The target was an OmpR/PhoB-type domain-containing protein from Alphaproteobacteria.

Target sequence: MIILAADAVGAVSPQWNQGCDGFPQKLLGFLDLELDVITYRVRRNGRIIHLTPTAFRLLYHLIKNPRRVYSRDELKNAAWPHAVHVGPRTVDVHIGRLRTALNAVGGHNFIRTVRSVGYALAE

Starting nanobody, numbered sequentially along the chain: QLQLVESGGGLVQAGGSLRLSCTASGSTFLMGWFRQGPGKEREFVAVISWSGENTYYVDSVKGRFTISRDNAKNTLYLQMNSLKSEDTAVYYCAANKYYNIGNFDYWGKGTRVTVSS

All structures and effects on binding described here were computed, not measured.

## Design 1: Ser49 and Asn54

The binder's serine 49 was changed to leucine and asparagine 54 to tyrosine. Both had hydrogen-bonded to target Glu34, and Asn54 also lay against target Phe23 and Leu27. Predicted affinity fell sharply. No reliable pose emerged; the larger side chains may have crowded a polar site.

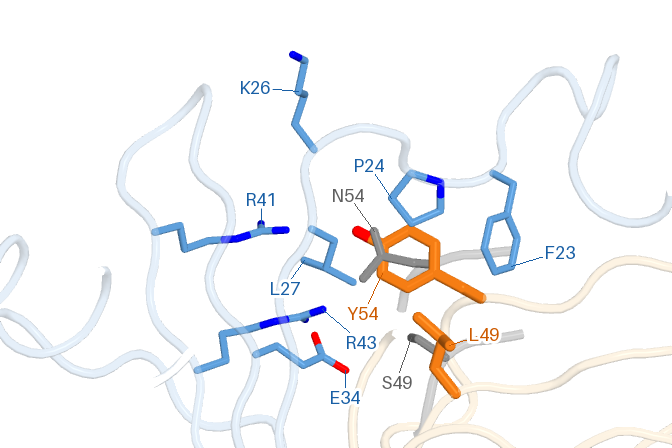
Serine 49 to leucine and asparagine 54 to tyrosine (old side chains gray, new orange), near target Phe23, Leu27 and Glu34 (blue). In every panel, a dashed line is a polar contact in that particular model; the description keeps to bonds found in a majority of the models.

## Design 2: Lys97 and Asn103

In the starting binder, lysine 97 went to arginine and asparagine 103 to serine. Lys97 had packed against target Leu31, bonded to its backbone and formed a salt bridge with Glu123; Asn103 grazed target Ser13 and Trp16. The pair was predicted to strengthen binding and became the running best. Arg97 kept lysine's contacts despite approaching the target's positive Arg67, while Ser103 brushed Trp16. Arginine's broad charged group may suit Glu123, but neither edit was tested alone.

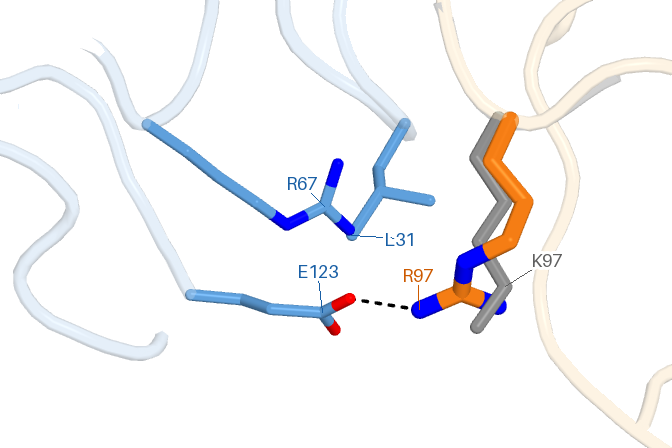
Lysine 97 to arginine, with target Leu31, Arg67 and Glu123.

## Design 3: Phe29 and Asn54

Phenylalanine 29 was edited to serine and asparagine 54 to isoleucine. Phe29 had covered target Leu27, Leu28, Gly29, Leu31 and Glu34, while Asn54 met target Phe23 and Leu27. A large drop in predicted affinity followed. In a shifted pose, Ser29 reached only Leu31, and Ile54 added target Pro24. Losing the ring's broad nonpolar cover plausibly contributed.

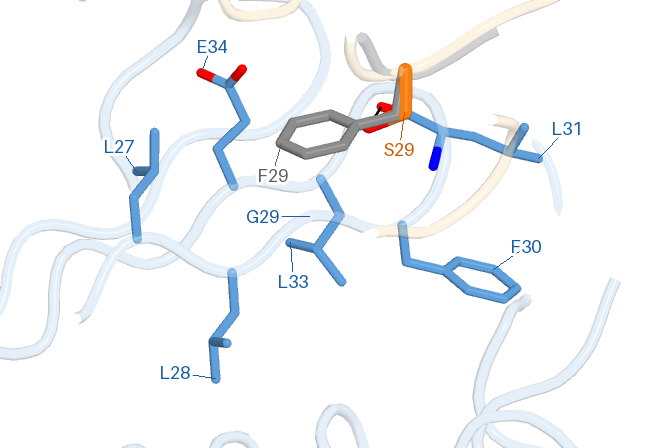
Phenylalanine 29 to serine, with target Leu27, Leu31 and Glu34.

## Design 4: Arg97

Arginine 97, which engaged target Leu31 and Glu123, was changed to serine. This single edit was predicted to weaken binding greatly. The binder could not be placed with confidence, but a short, neutral serine would be unable to supply the salt bridge.

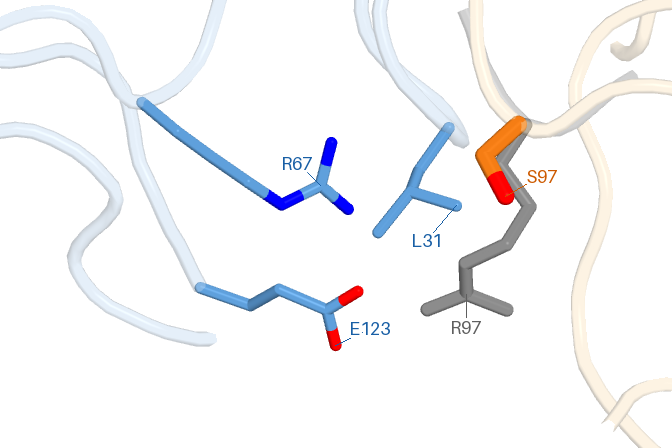
Arginine 97 to serine, with target Leu31, Arg67 and Glu123.

## Design 5: Thr55 and Tyr99

Threonine 55 went to glutamate and tyrosine 99 to phenylalanine. Thr55 had skimmed target Phe23; Tyr99 rested on target Pro24 and shared a backbone hydrogen bond with Gly29. Predicted affinity was essentially unchanged, and the running best stood. Glu55 found no lasting partner, while Phe99 kept the backbone bond and leaned on target Leu27. The tyrosine hydroxyl seemed dispensable.

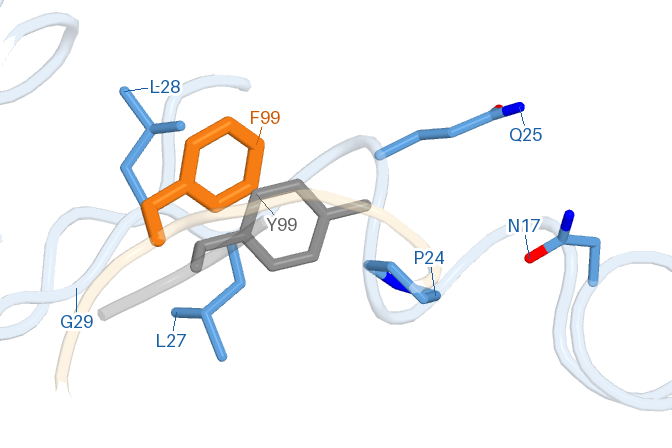
Tyrosine 99 to phenylalanine, with target Pro24, Leu27 and Gly29.

## Design 6: Tyr99

Changing tyrosine 99 to glycine removed the side chain that lay on target Pro24. Predicted affinity rose, making this the running best. The pose moved, and Gly99 retained the backbone bond to target Gly29. That bond requires no side chain, and glycine's flexibility may have let the loop settle more comfortably.

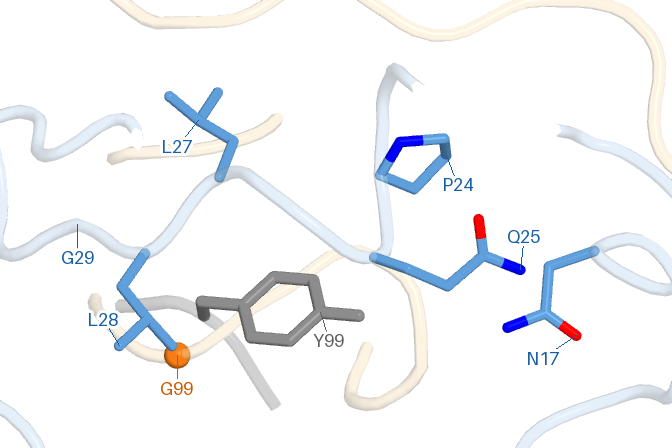
Tyrosine 99 to glycine, with target Pro24 and Gly29.

## Design 7: Val47 and Asn54

Valine 47 was changed to isoleucine and asparagine 54 to leucine. Both had touched target Phe23, and Asn54 also reached Leu27. Binding was predicted to weaken. Ile47 added target Trp16, whereas Leu54 kept only Leu27. The greasier pair may have fitted less well, though their effects could not be separated.

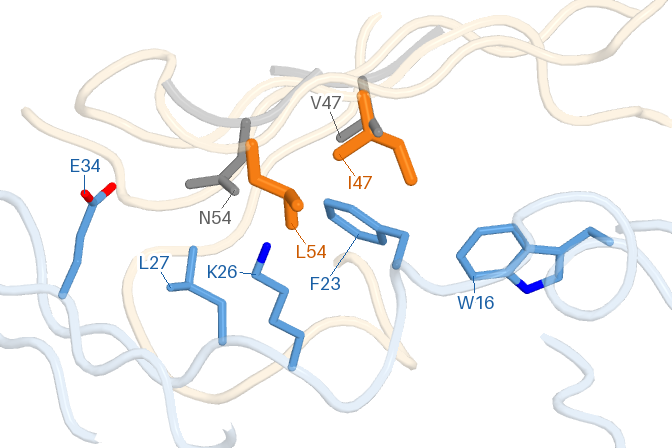
Valine 47 to isoleucine and asparagine 54 to leucine, with target Trp16, Phe23 and Leu27.

## Design 8: Ile101

Isoleucine 101, nestled against target Trp16, Phe23 and Pro24, went to proline. Predicted affinity fell. Pro101 only grazed target Trp16 and Asn17, although other binder residues gained contacts with Pro14 and Trp16. Proline probably sacrificed useful packing, and it also stiffens the backbone.

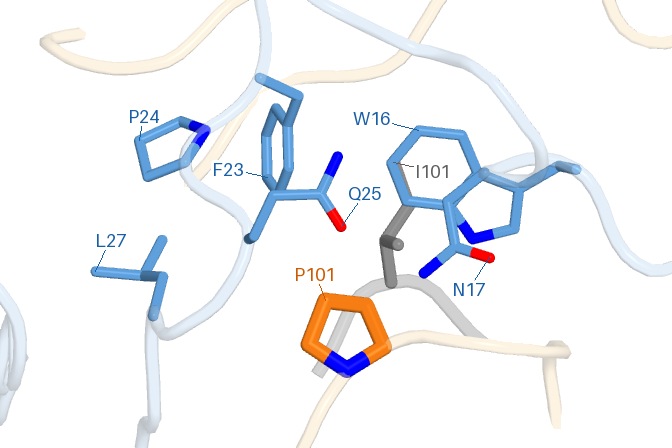
Isoleucine 101 to proline, with target Trp16, Phe23 and Pro24.

## Design 9: Phe29 and Trp50

Phenylalanine 29 was edited to arginine and tryptophan 50 to serine. Both had contacted target Leu31 and Glu34, with Trp50 also covering Asp32 and Asn45. The edits were predicted to weaken binding severely. No dependable pose resulted, perhaps because both broad aromatic surfaces were gone.

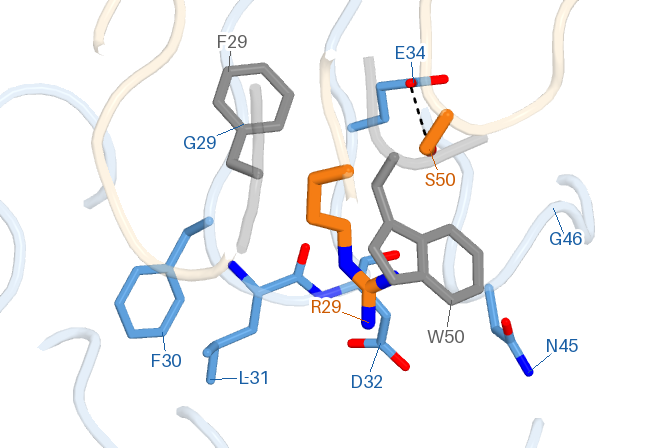
Phenylalanine 29 to arginine and tryptophan 50 to serine, with target Leu31, Asp32 and Glu34.

## Design 10: Trp50 and Asn54

Tryptophan 50 went to arginine and asparagine 54 to isoleucine. On the target, Trp50 had met Leu31, Asp32, Glu34 and Asn45, and Asn54 had met Phe23 and Leu27. Predicted affinity dropped steeply. The binder shifted, leaving Arg50 with only Asp32, while Ile54 traded Phe23 for Pro24. Lost ring packing and the missing backbone bond to Glu34 were likely contributors.

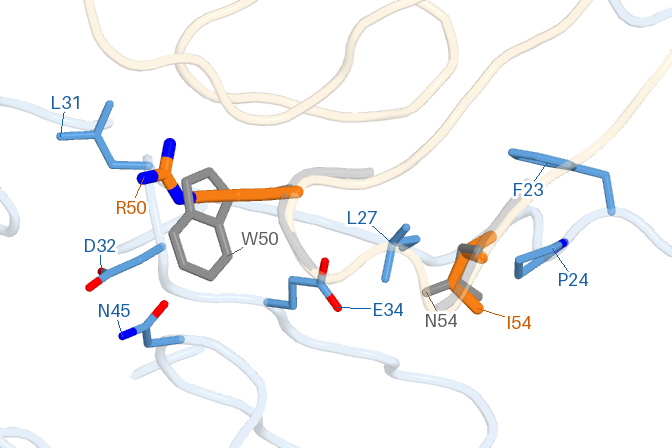
Tryptophan 50 to arginine and asparagine 54 to isoleucine, with target Leu27, Asp32 and Glu34.

## Design 11: Ser49 and Tyr98

Serine 49 was changed to aspartate and tyrosine 98 to tryptophan. Ser49 had lightly touched target Leu27 and Glu34; Tyr98 sat against target Phe30 and Pro66. Much weaker binding was predicted. The pose was uncertain, so repulsion between Asp49 and Glu34, or crowding by Trp98, remained conjecture.

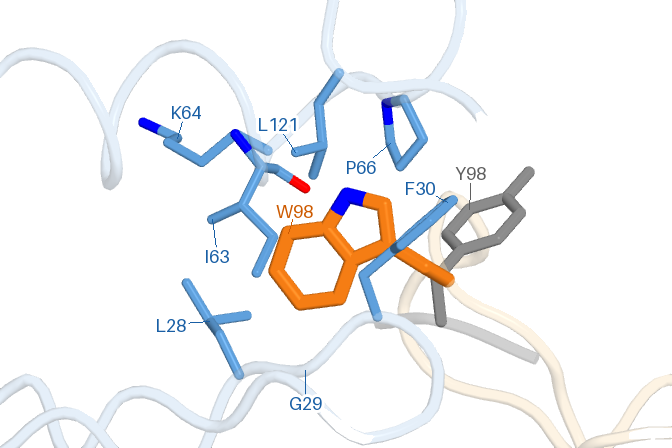
Tyrosine 98 to tryptophan, overlaid on the earlier pose, with target Phe30 and Pro66.

## Design 12: Ser51 and Arg97

Serine 51, hydrogen-bonded to target Glu34, went to arginine, and arginine 97, paired with target Glu123, went to valine. Predicted affinity fell far below the running best. Arg51 lay against target Gly46, and both it and binder Trp50 lost their bonds to Glu34. Val97 held target Leu31 but lacked the salt bridge. Losing either acidic anchor could have mattered.

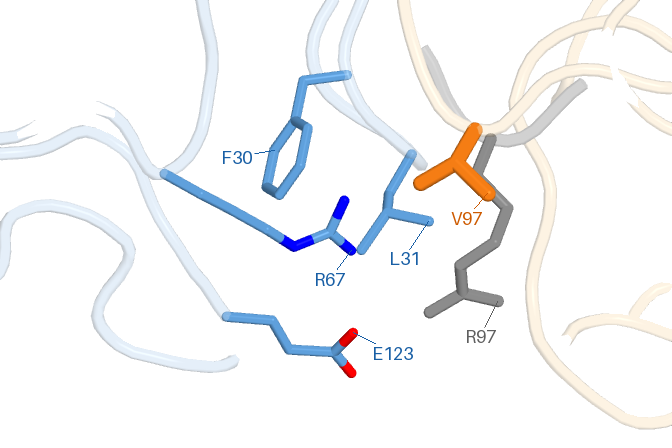
Arginine 97 to valine, with target Leu31 and Glu123.

## Design 13: Asn54 and Tyr56

Asparagine 54, beside target Phe23 and Leu27, was edited to arginine, and tyrosine 56, beside target Cys20 and Phe23, to tryptophan. The predicted loss of affinity was large. Arg54 formed a salt bridge with target Asp36 and Trp56 moved to target Trp16. Both left Phe23, which may have outweighed the new charge pair.

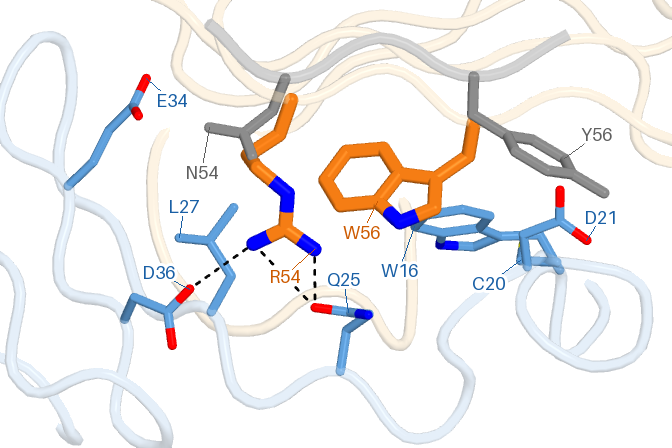
Asparagine 54 to arginine and tyrosine 56 to tryptophan, with target Trp16, Cys20 and Asp36.

## Design 14: Ile101 and Gly102

Isoleucine 101 and glycine 102 were each changed to leucine. Ile101 had contacted target Trp16, Phe23 and Pro24, and the Gly102 backbone bonded to target Ser13. Predicted affinity held about level, and neither edit was kept. Leu101 stayed on Trp16 and Phe23, adding a backbone bond to Trp16, while Leu102 met target Asn17. Gains and losses apparently balanced.

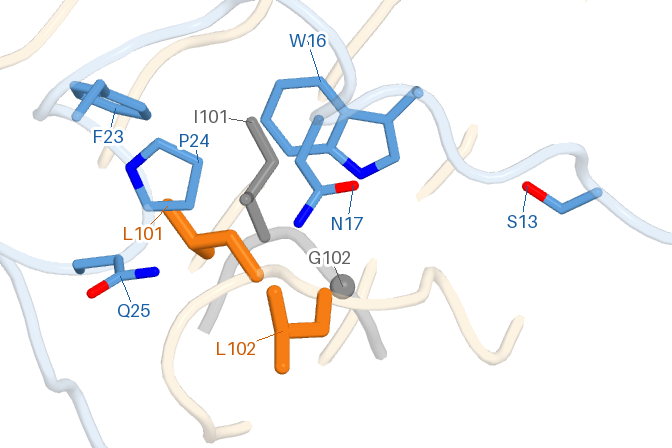
Isoleucine 101 and glycine 102 to leucine, with target Trp16, Asn17 and Phe23.

## Design 15: Phe29 and Gly102

Phenylalanine 29, spanning the target surface around Gly29, went to tryptophan, and glycine 102, bonded to target Ser13, to isoleucine. Together they were predicted to weaken binding. Trp29 kept the packing and added a hydrogen bond to target Glu34, while the Ile102 backbone switched to target Trp16. These contacts did not explain the decline, although binder Glu53 lost a salt bridge with target Arg43.

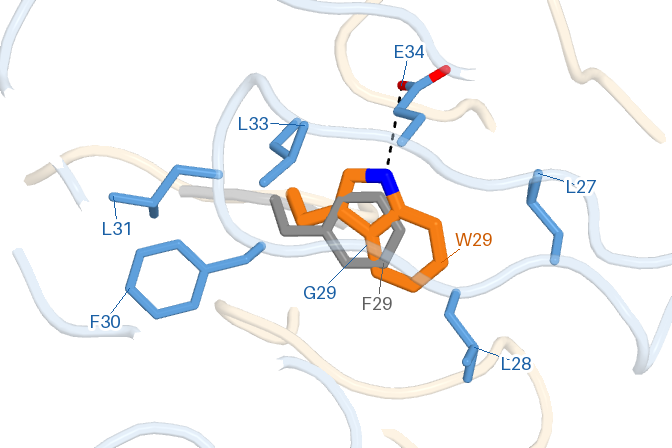
Phenylalanine 29 to tryptophan, with target Gly29, Leu31 and Glu34.

## Design 16: Leu30 and Phe104

Leucine 30 was changed to alanine and phenylalanine 104 to valine. Leu30 by now had no consistent target contact, while Phe104 rested on target Trp16. Predicted affinity rose, and this became the running best. Ala30 remained unengaged and Val104 merely brushed target Pro14, but the pose shifted, giving binder Ile101 packing and a backbone hydrogen bond with target Leu27. Reduced bulk may have allowed that rearrangement.

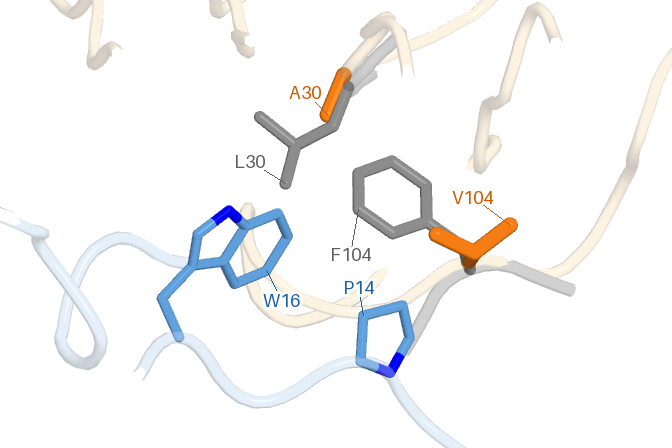
Leucine 30 to alanine and phenylalanine 104 to valine, with target Pro14 and Trp16.

## Design 17: Thr28 and Tyr98

Threonine 28 and tyrosine 98 each went to valine. Thr28 had skimmed target Leu31; Tyr98 lay on target Phe30 and Pro66 and hydrogen-bonded to Arg67. Weaker binding was predicted. Val28 still skimmed Leu31, and Val98 kept the packing but lost the hydrogen bond, suggesting that tyrosine's reach and polar tip were useful.

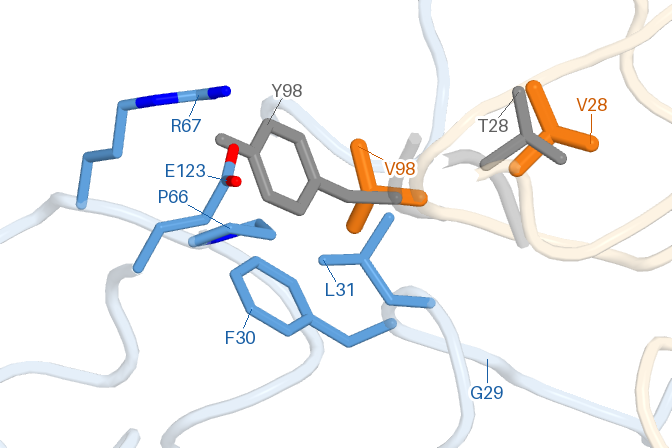
Threonine 28 and tyrosine 98 to valine, with target Phe30, Leu31, Pro66 and Arg67.

## What the predictions favored

Design 16 was best overall, with far higher predicted affinity than the start and a confidently modelled interface. It carried leucine 30 to alanine, lysine 97 to arginine, tyrosine 99 to glycine, asparagine 103 to serine and phenylalanine 104 to valine.

Final sequence: QLQLVESGGGLVQAGGSLRLSCTASGSTFAMGWFRQGPGKEREFVAVISWSGENTYYVDSVKGRFTISRDNAKNTLYLQMNSLKSEDTAVYYCAANRYGNIGSVDYWGKGTRVTVSS

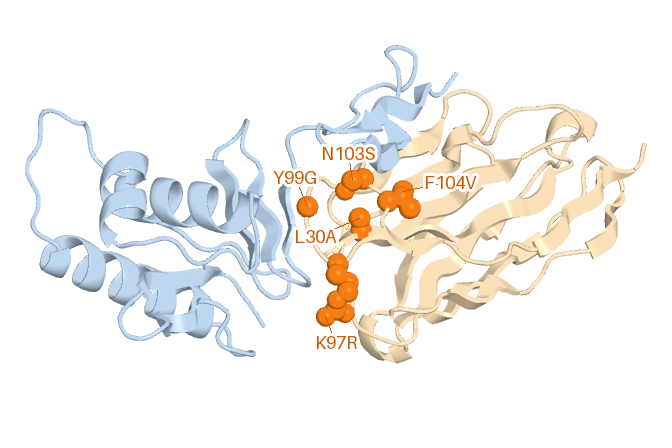
The final complex, with the target pale blue, the binder pale orange and side chains that differ from the start as orange spheres.

The predictions favored a binder loop whose backbone at 97, 99 and 101 paired with target Leu31, Gly29 and Leu27. The preferred residues were a long, positive one at 97 to reach target Glu123, tyrosine at 98, glycine at 99 and a branched, nonpolar one at 101. Smaller residues at 30 and 104 helped as a pair.

Elsewhere, the favored binder kept aromatic Phe29 and Trp50 around target Leu31, and small, polar Ser49 and Ser51 beside target Glu34. The predictions argued against serine at 97 and proline at 101. On the less direct evidence of paired edits, they also discouraged removing the rings at 29, 50 or 98, adding bulk or charge at 49 or 51, and replacing Asn54 with larger or greasier residues.